Scientist: The site on YceD, the large ribosomal RNA subunit accumulation protein of Pseudomonadota, mixes greasy side chains with acidic ones and stretches of open loop. A binder has to cover the hydrophobic parts while compensating any polar groups it takes out of water. Our starting point is a helical minibinder of 67 residues.

The target sequence is: MSEQAVIDNLDFARNGRVIRGTAPLAGFPRLQDSLLSNQGALNYTLSGKTGAKGEPLLICSIDGKLVLQCQRCLEALEYPLHVESRLRLVQGATQFDDLDDGDEEVDSIPVSAEMDVLALVEDEILLSLPISPLHPPELCLGKGVEKPVNEKGNNPFGVLAALKVK

The starting binder is: SEEYKKEIREFYERLIEEMREYMTEDEKERAEKLLERMLSIPHVFLIRRLQKEMLEYLEEIKERREQ

This is the structural model for those sequences.
Amino acid sequence: MSEQAVIDNLDFARNGRVIRGTAPLAGFPRLQDSLLSNQGALNYTLSGKTGAKGEPLLICSIDGKLVLQCQRCLEALEYPLHVESRLRLVQGATQFDDLDDGDEEVDSIPVSAEMDVLALVEDEILLSLPISPLHPPELCLGKGVEKPVNEKGNNPFGVLAALKVK
Amino acid sequence: SEEYKKEIREFYERLIEEMREYMTEDEKERAEKLLERMLSIPHVFLIRRLQKEMLEYLEEIKERREQ
Repeated sequence: MSEQAVIDNLDFARNGRVIRGTAPLAGFPRLQDSLLSNQGALNYTLSGKTGAKGEPLLICSIDGKLVLQCQRCLEALEYPLHVESRLRLVQGATQFDDLDDGDEEVDSIPVSAEMDVLALVEDEILLSLPISPLHPPELCLGKGVEKPVNEKGNNPFGVLAALKVK
Repeated sequence: SEEYKKEIREFYERLIEEMREYMTEDEKERAEKLLERMLSIPHVFLIRRLQKEMLEYLEEIKERREQ
């Protein structure tokens, strides 16, 4: 029941603690630009765990529904949200450079004695949103004009060259 | 770190500008919103997912228009 929004995340993970809550959508300031309606709430769970190699982990789960704007018909899009993210806690800037062998599926965040739980939840929501949310085509009744030309599944080579510009 | 965020901003602002002739106003706005979303996230390693989405989006736009 404590909406204790700030935790020592390493201690949280090492002690296997759990926070569960419900957060109103209106309370996520960075999300508001993406929402057509901020009514409603999301359920979240943050769990501390120790990984198989002893590493401290946080598991963030978020469930609920958002109302986004379809980028084809511009009408409301009910978007079911189901996030489960596994976060490794790391110390120091050098550990952030461990992405050389880093499993790209396991994200890392810094150890912090004062981590804002709802800000992390908001981060995870922002990371999950599509750049161009769309209804399935059969549900976009108002868009009859700009019927997508075709999503020929040709050539989407998310060319890693640009990602490796670093 | 702030230097990393500055590099991200500079890189993607330049990339969006180079793509301007391929983009509609709506597409430009979506790319700019995604960049602001990236810059709002404090944990740099988390941003990589959005970088991938941005690059895929821009590439799809370019391919569609280079026909």

How do they fit together?

Colleague: Every structure and effect on binding we discuss comes from computation, not measurement. The binder's second and third helices and their connecting loop lie against the target's strand around D107, its helix from A119 to S128, and the following loop around I131. Each step modifies the current lead, the best design so far, and is judged against it.

Scientist: What does F45L/L46I do, near the start of the third helix?

Colleague: It is predicted to impair binding severely. Binder F45 originally rests on target F96 and L99, and binder L46 on target D107, I109 and L127. The mutant cannot be placed reliably, so there are no new contacts to inspect, and this step cannot separate the two mutations.

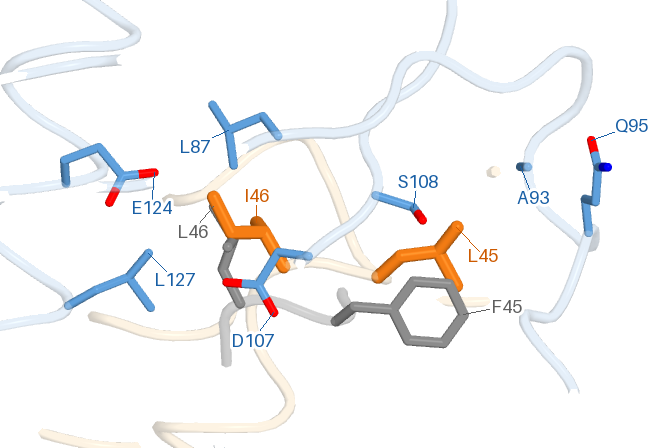
F45L/L46I is shown near target D107, S108, E124 and L127, with old side chains gray, new ones orange and target residues blue. Each close-up shows one of several predicted models, with close polar atoms joined by dashes; only those that persist from model to model count as bonds in the text.

Scientist: What about E53F, farther along that helix?

Colleague: It is strongly disfavored by the calculation. Binder E53 lies against target P130 and I131 and hydrogen bonds to the I131 backbone. Phenylalanine keeps only the packing against I131, and the binder shifts. A rigid, bulky ring may fit poorly against this loop.

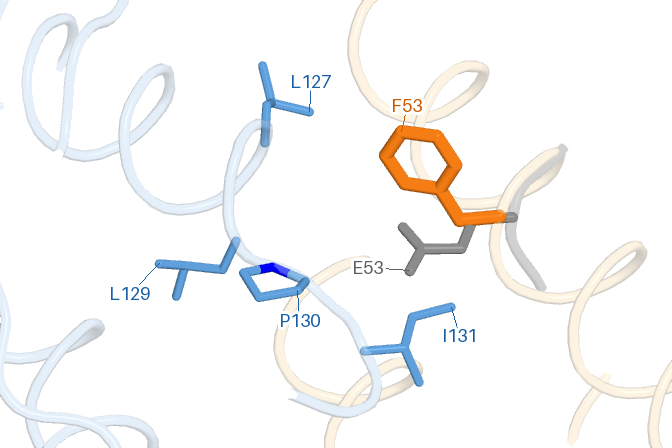
E53F is shown beside target L127, L129, P130 and I131.

Scientist: And A31M, in the second helix?

Colleague: It underperforms in silico. Either side chain only grazes target I131, but the binder moves. Its I41 gains contact with target L126, while its E53 loses the bond to the I131 backbone. The extra bulk seems to disturb the fit indirectly.

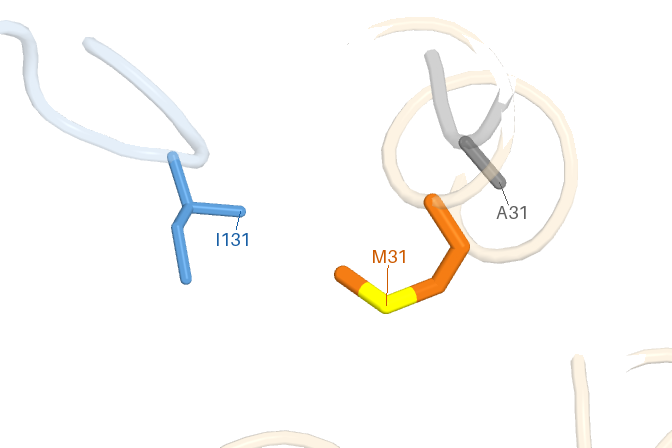
A31M is shown with target I131.

Scientist: How does D26P/E53R fare, across the second and third helices?

Colleague: It is predicted to improve binding and becomes the current lead. Binder R53 still touches target I131, but hydrogen bonds to the backbone of L127 and L129 instead. Arginine is a good donor for exposed carbonyls. Binder P26 brushes target K152, where the aspartate has no lasting partner, and binder I41 slides from target L127 to D123 and L126. The arginine offers the more visible explanation, but the proline may contribute.

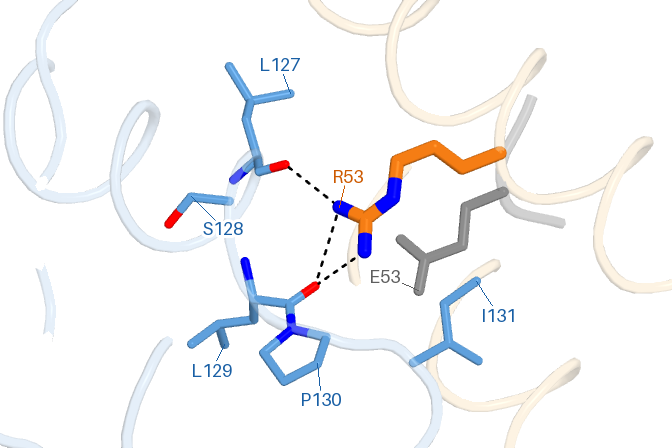
E53R is shown along the target segment from L127 to I131.

Scientist: What happens with T24W/R30S/R53T?

Colleague: It is predicted to diminish binding sharply. Binder S30 loses the arginine's hydrogen bond to target Q71 and only skims I131 and S132. Binder T53 retains contact with I131 but lacks the backbone bonds. In the binder's first loop, W24 touches target P148 instead of K152. Shortening both arginines plausibly loosens the hold on the target loop, though no mutation is isolated.

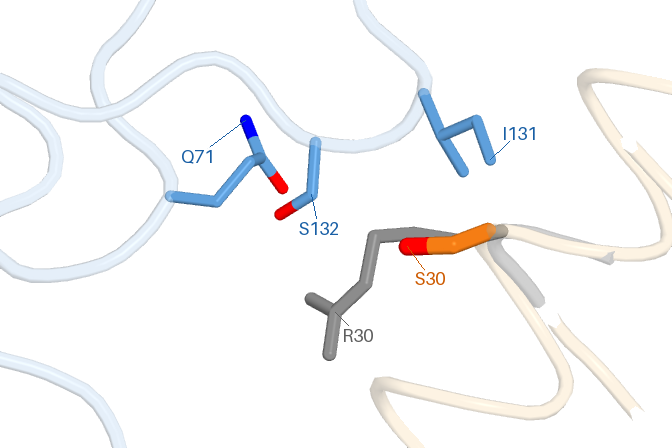
Binder R30S is shown with target Q71, I131 and S132.

Scientist: And R49T alone, in the third helix?

Colleague: It is predicted to be damaging. Binder R49 forms salt bridges with target D107 and E124 and lies against L127, whereas threonine scarcely reaches D107. This acidic patch appears to want a positive charge on a long side chain.

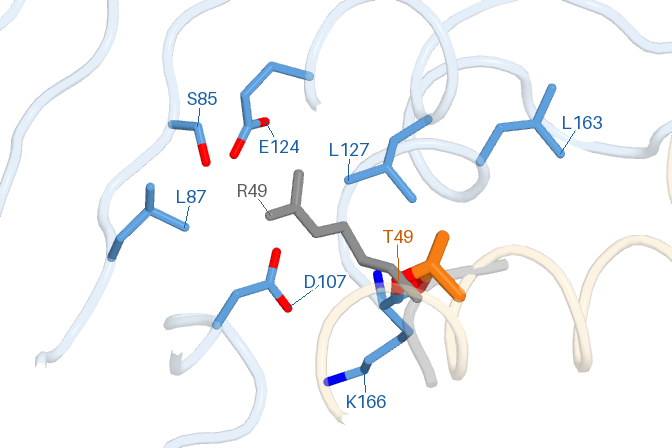
R49T is shown among target S85, L87, D107, E124 and L127.

Scientist: What does F45L do by itself?

Colleague: It is predicted to be tolerated, and the current lead stays. Leucine preserves the contacts with target F96 and L99 and adds S108, so the ring seems dispensable. That casts suspicion on L46I, or the combination, in the earlier pair, although the background now differs.

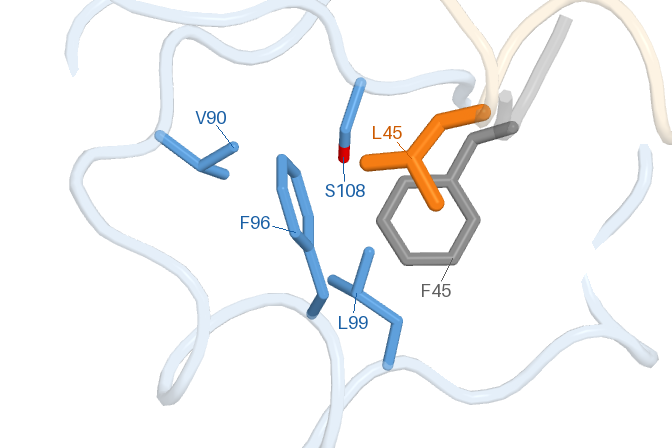
F45L is shown near target F96, L99 and S108.

Scientist: How about K33F/F45E?

Colleague: Predicted binding is essentially unchanged, and neither mutation is kept. In the binder's second helix, F33 settles against target D33 and S34, where lysine only grazes D33. Binder E45 gives up the ring's packing for glancing contacts, and binder R30 trades its bond to target Q71 for one to the I131 backbone. Gains and losses may cancel.

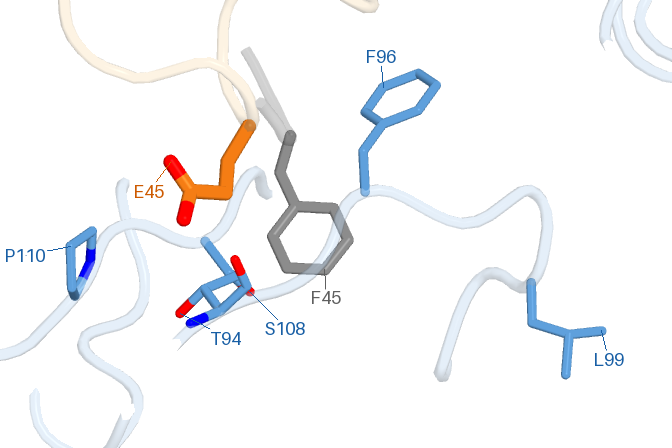
F45E is shown with target F96, L99, S108 and P110.

Scientist: And K33S/F45Y, at the same positions?

Colleague: That pair is disfavored by the calculation. Binder S33 has no consistent partner. Binder Y45 touches target F96 and hydrogen bonds to its backbone, but loses L99 as the binder shifts. A new hydrogen bond need not repay lost packing, though either mutation could be responsible.

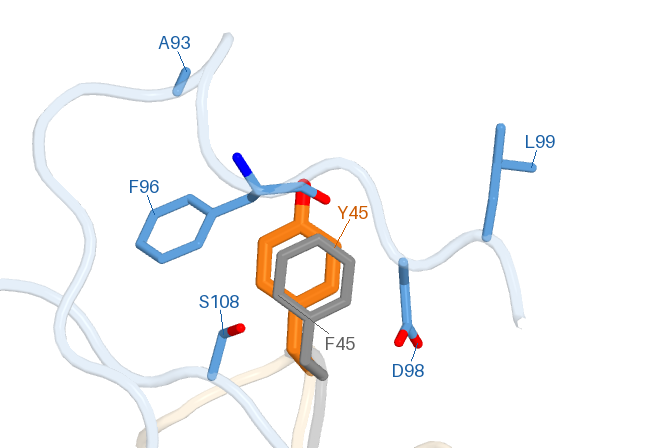
F45Y is shown near target F96, D98, L99 and S108.

Scientist: What comes of M19E/M54F, in the first and third helices?

Colleague: It is predicted to impair binding. Neither position engages the target consistently before or after, so the contacts offer no explanation. The binder does move, perhaps because its own helices pack differently.

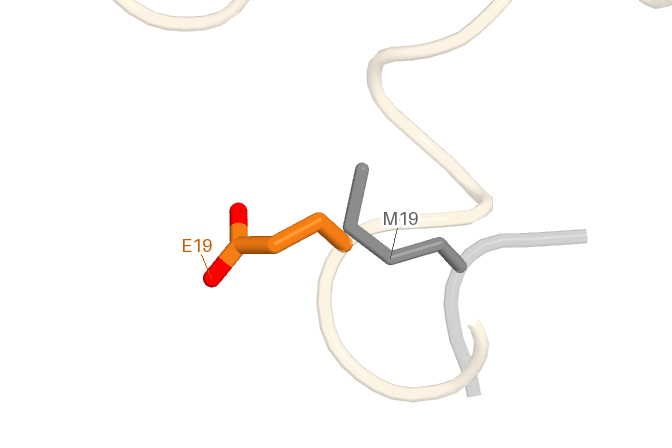
M19E is shown with no target residue close enough to draw.

Scientist: What about R30L/I41S?

Colleague: It underperforms badly in silico. In the current lead, binder R30 bonds to target Q71 and lies against I131 and S132, while binder I41, in the connecting loop, covers target D123 and L126. No dependable bound arrangement emerges for the mutant. Disturbing both patches may be too much, but their shares are unknown.

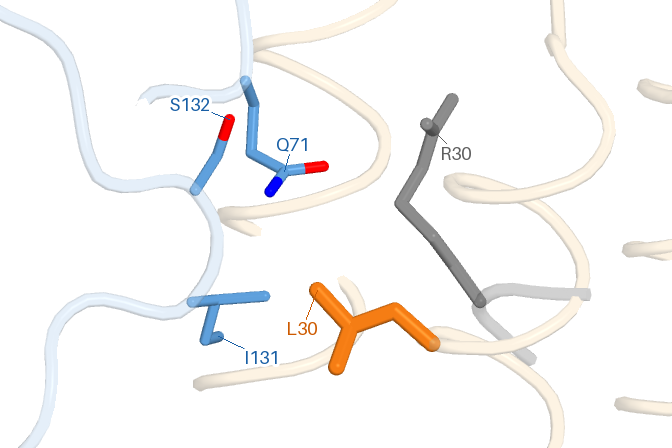
Binder R30L is shown beside target Q71, I131 and S132.

Scientist: And F45S?

Colleague: It is predicted to boost binding, and it joins the current lead. Serine gives up target F96 and L99 and hydrogen bonds to the backbone of S108, while binder P42 gains contact with target D123. A small hydroxyl-bearing side chain may let the binder settle against the strand. Tyrosine carries its hydroxyl much farther out and bonds elsewhere.

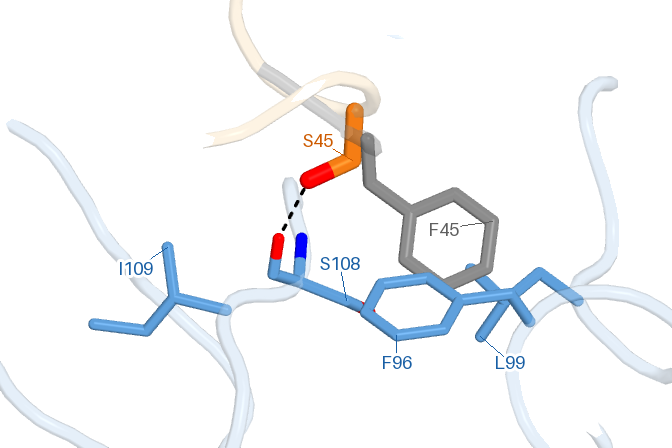
F45S is shown with target F96, L99, S108 and I109.

Scientist: What does E66S do, near the binder's C terminus?

Colleague: It is neutral in the calculation and is not carried forward. Neither residue holds a lasting contact with the target. A shift firms up the contact of binder R53 with target I131, without evident benefit.

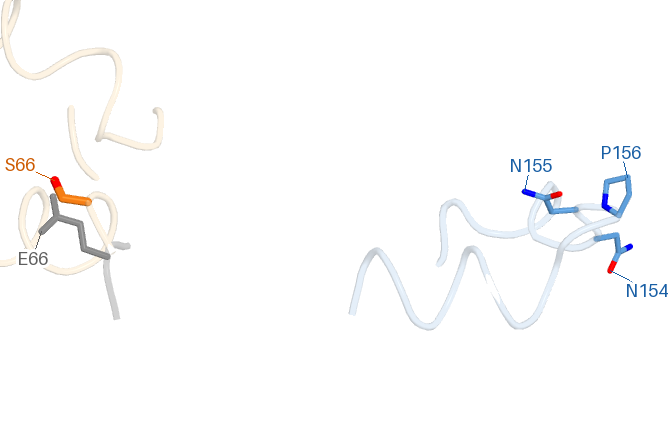
E66S is shown near target N154, N155 and P156.

Scientist: How does F11K/E25P/P42E fare?

Colleague: It is predicted to be advantageous, and all three mutations enter the current lead. In the binder's connecting loop, P42 simply rests on target D123. E42 forms a salt bridge with target R30 and bonds to D123 through its backbone, plausibly using the amide hydrogen that proline lacks. Binder H43 also gains a backbone bond to D123 and exchanges target P110 for L120. Binder R37 adds a bond to the target's P130 backbone, while binder R30 leaves target Q71.

In the first helix, binder K11 loses the phenylalanine's contact with target V165, and binder position 25, at the start of the second helix, stays off the target. P42E is the likeliest contributor, but it is not isolated.

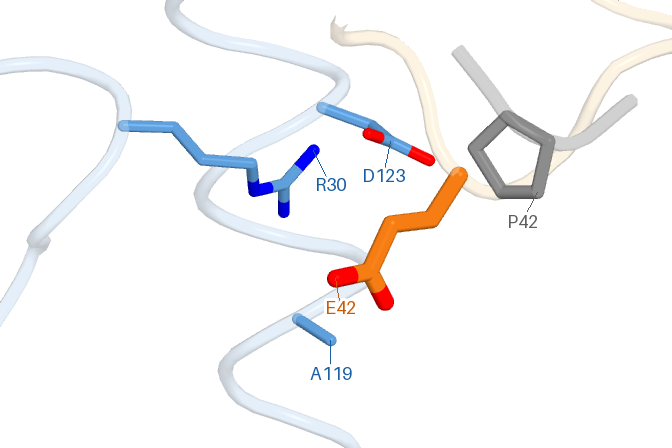
P42E is shown with target R30, A119 and D123.

Scientist: What about R48K/Q51E/R53Q, all in the third helix?

Colleague: The set is predicted to be tolerated, leaving the current lead in place. Binder K48 keeps the salt bridge to target D107 but drops the bond to the V106 backbone. Binder Q53 bonds to the backbone of target I131 instead of L127 and L129, and binder position 51 remains unengaged. Binder R30 regains target Q71, which may offset the losses.

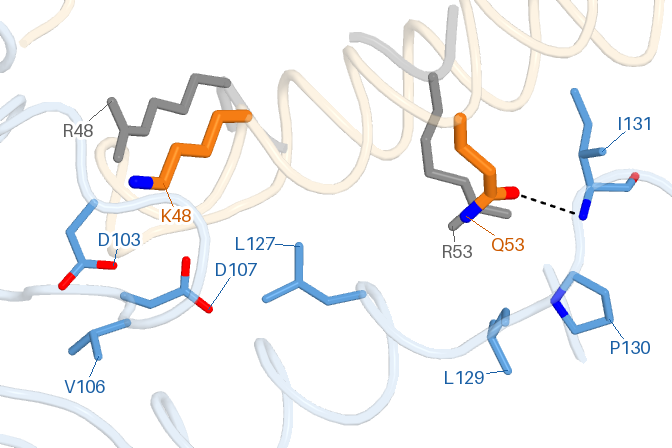
R48K/R53Q is shown with target V106, D107, L127, L129 and I131.

Scientist: And R53M?

Colleague: It performs about equally in silico and is not adopted. Methionine lies against target I131 without the arginine's backbone bonds, and binder R30 again recovers target Q71. Those backbone bonds therefore seem optional in this background. Arginine, glutamine and methionine share length and flexibility, which may matter more than charge.

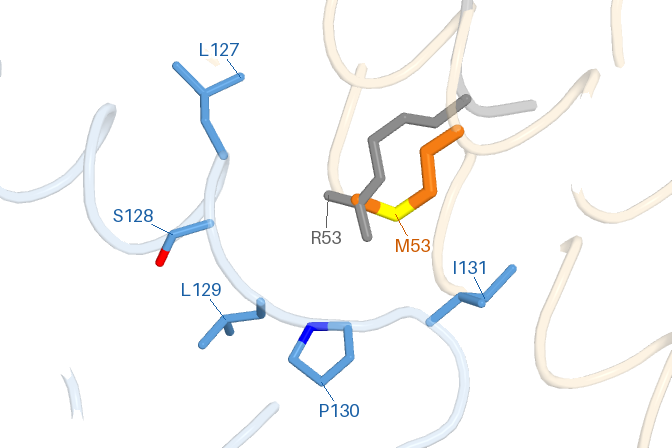
R53M is shown along target residues L127 to I131.

Scientist: What does R37M do, in the second helix?

Colleague: It is predicted to diminish binding. Methionine preserves the packing against target L126 and L129 but loses the hydrogen bonds to the backbone of L126, L129 and P130. The salt bridge from binder E42 to target R30 also disappears. Here the arginine's polar tip appears to matter.

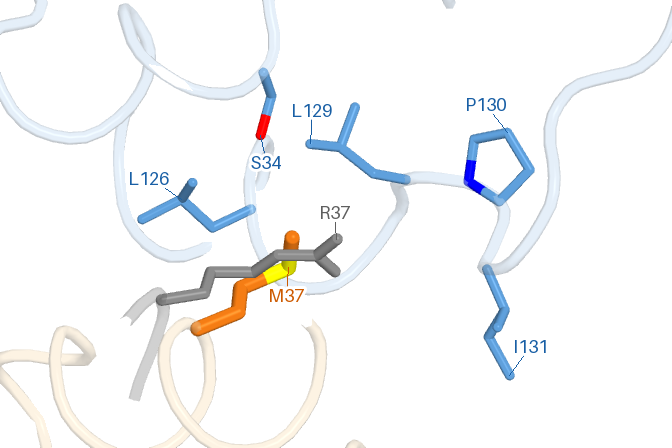
R37M is shown near target L126, L129, P130 and I131.

Scientist: Which design comes out best overall?

Colleague: The one carrying F11K/E25P/D26P/P42E/F45S/E53R. It far outperforms the starting binder in silico, and its interface is modelled with confidence.

Its sequence is: SEEYKKEIREKYERLIEEMREYMTPPEKERAEKLLERMLSIEHVSLIRRLQKRMLEYLEEIKERREQ

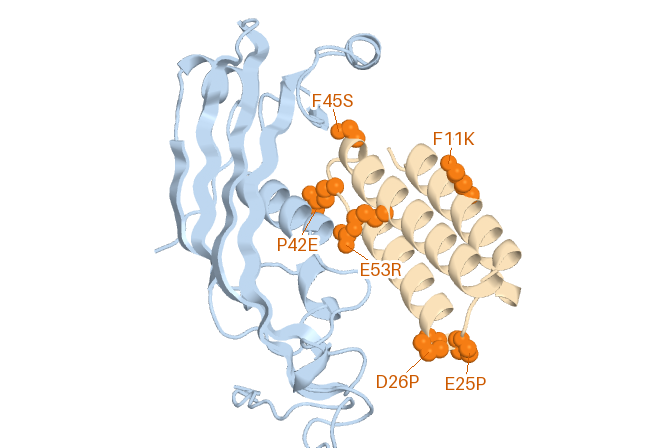
The whole final complex is shown with the target pale blue, the binder pale orange and side chains that differ from the start as orange spheres.

Scientist: So what does this target want from a binder?

Colleague: The predictions favor polar groups placed around a hydrophobic center. The clearest evidence supports binder R37 for the exposed target backbone around L129, binder R49 for target D107 and E124, and a small serine at binder position 45 for the target's S108 backbone. With less certainty, they favor binder E42 opposite target R30, and keeping the binder's own R30, I41 and L46. In the model, binder I41, L46 and L50 cover target L127, while binder L34 and Y57 cover target I131. Binder position 53 appears to suit a long, flexible side chain.

The calculations argue against phenylalanine at binder position 53, methionine at 31, and stripping the arginine tips from 37 or 49. They also suggest caution with the binder's M19 and M54, even though these lie off the interface.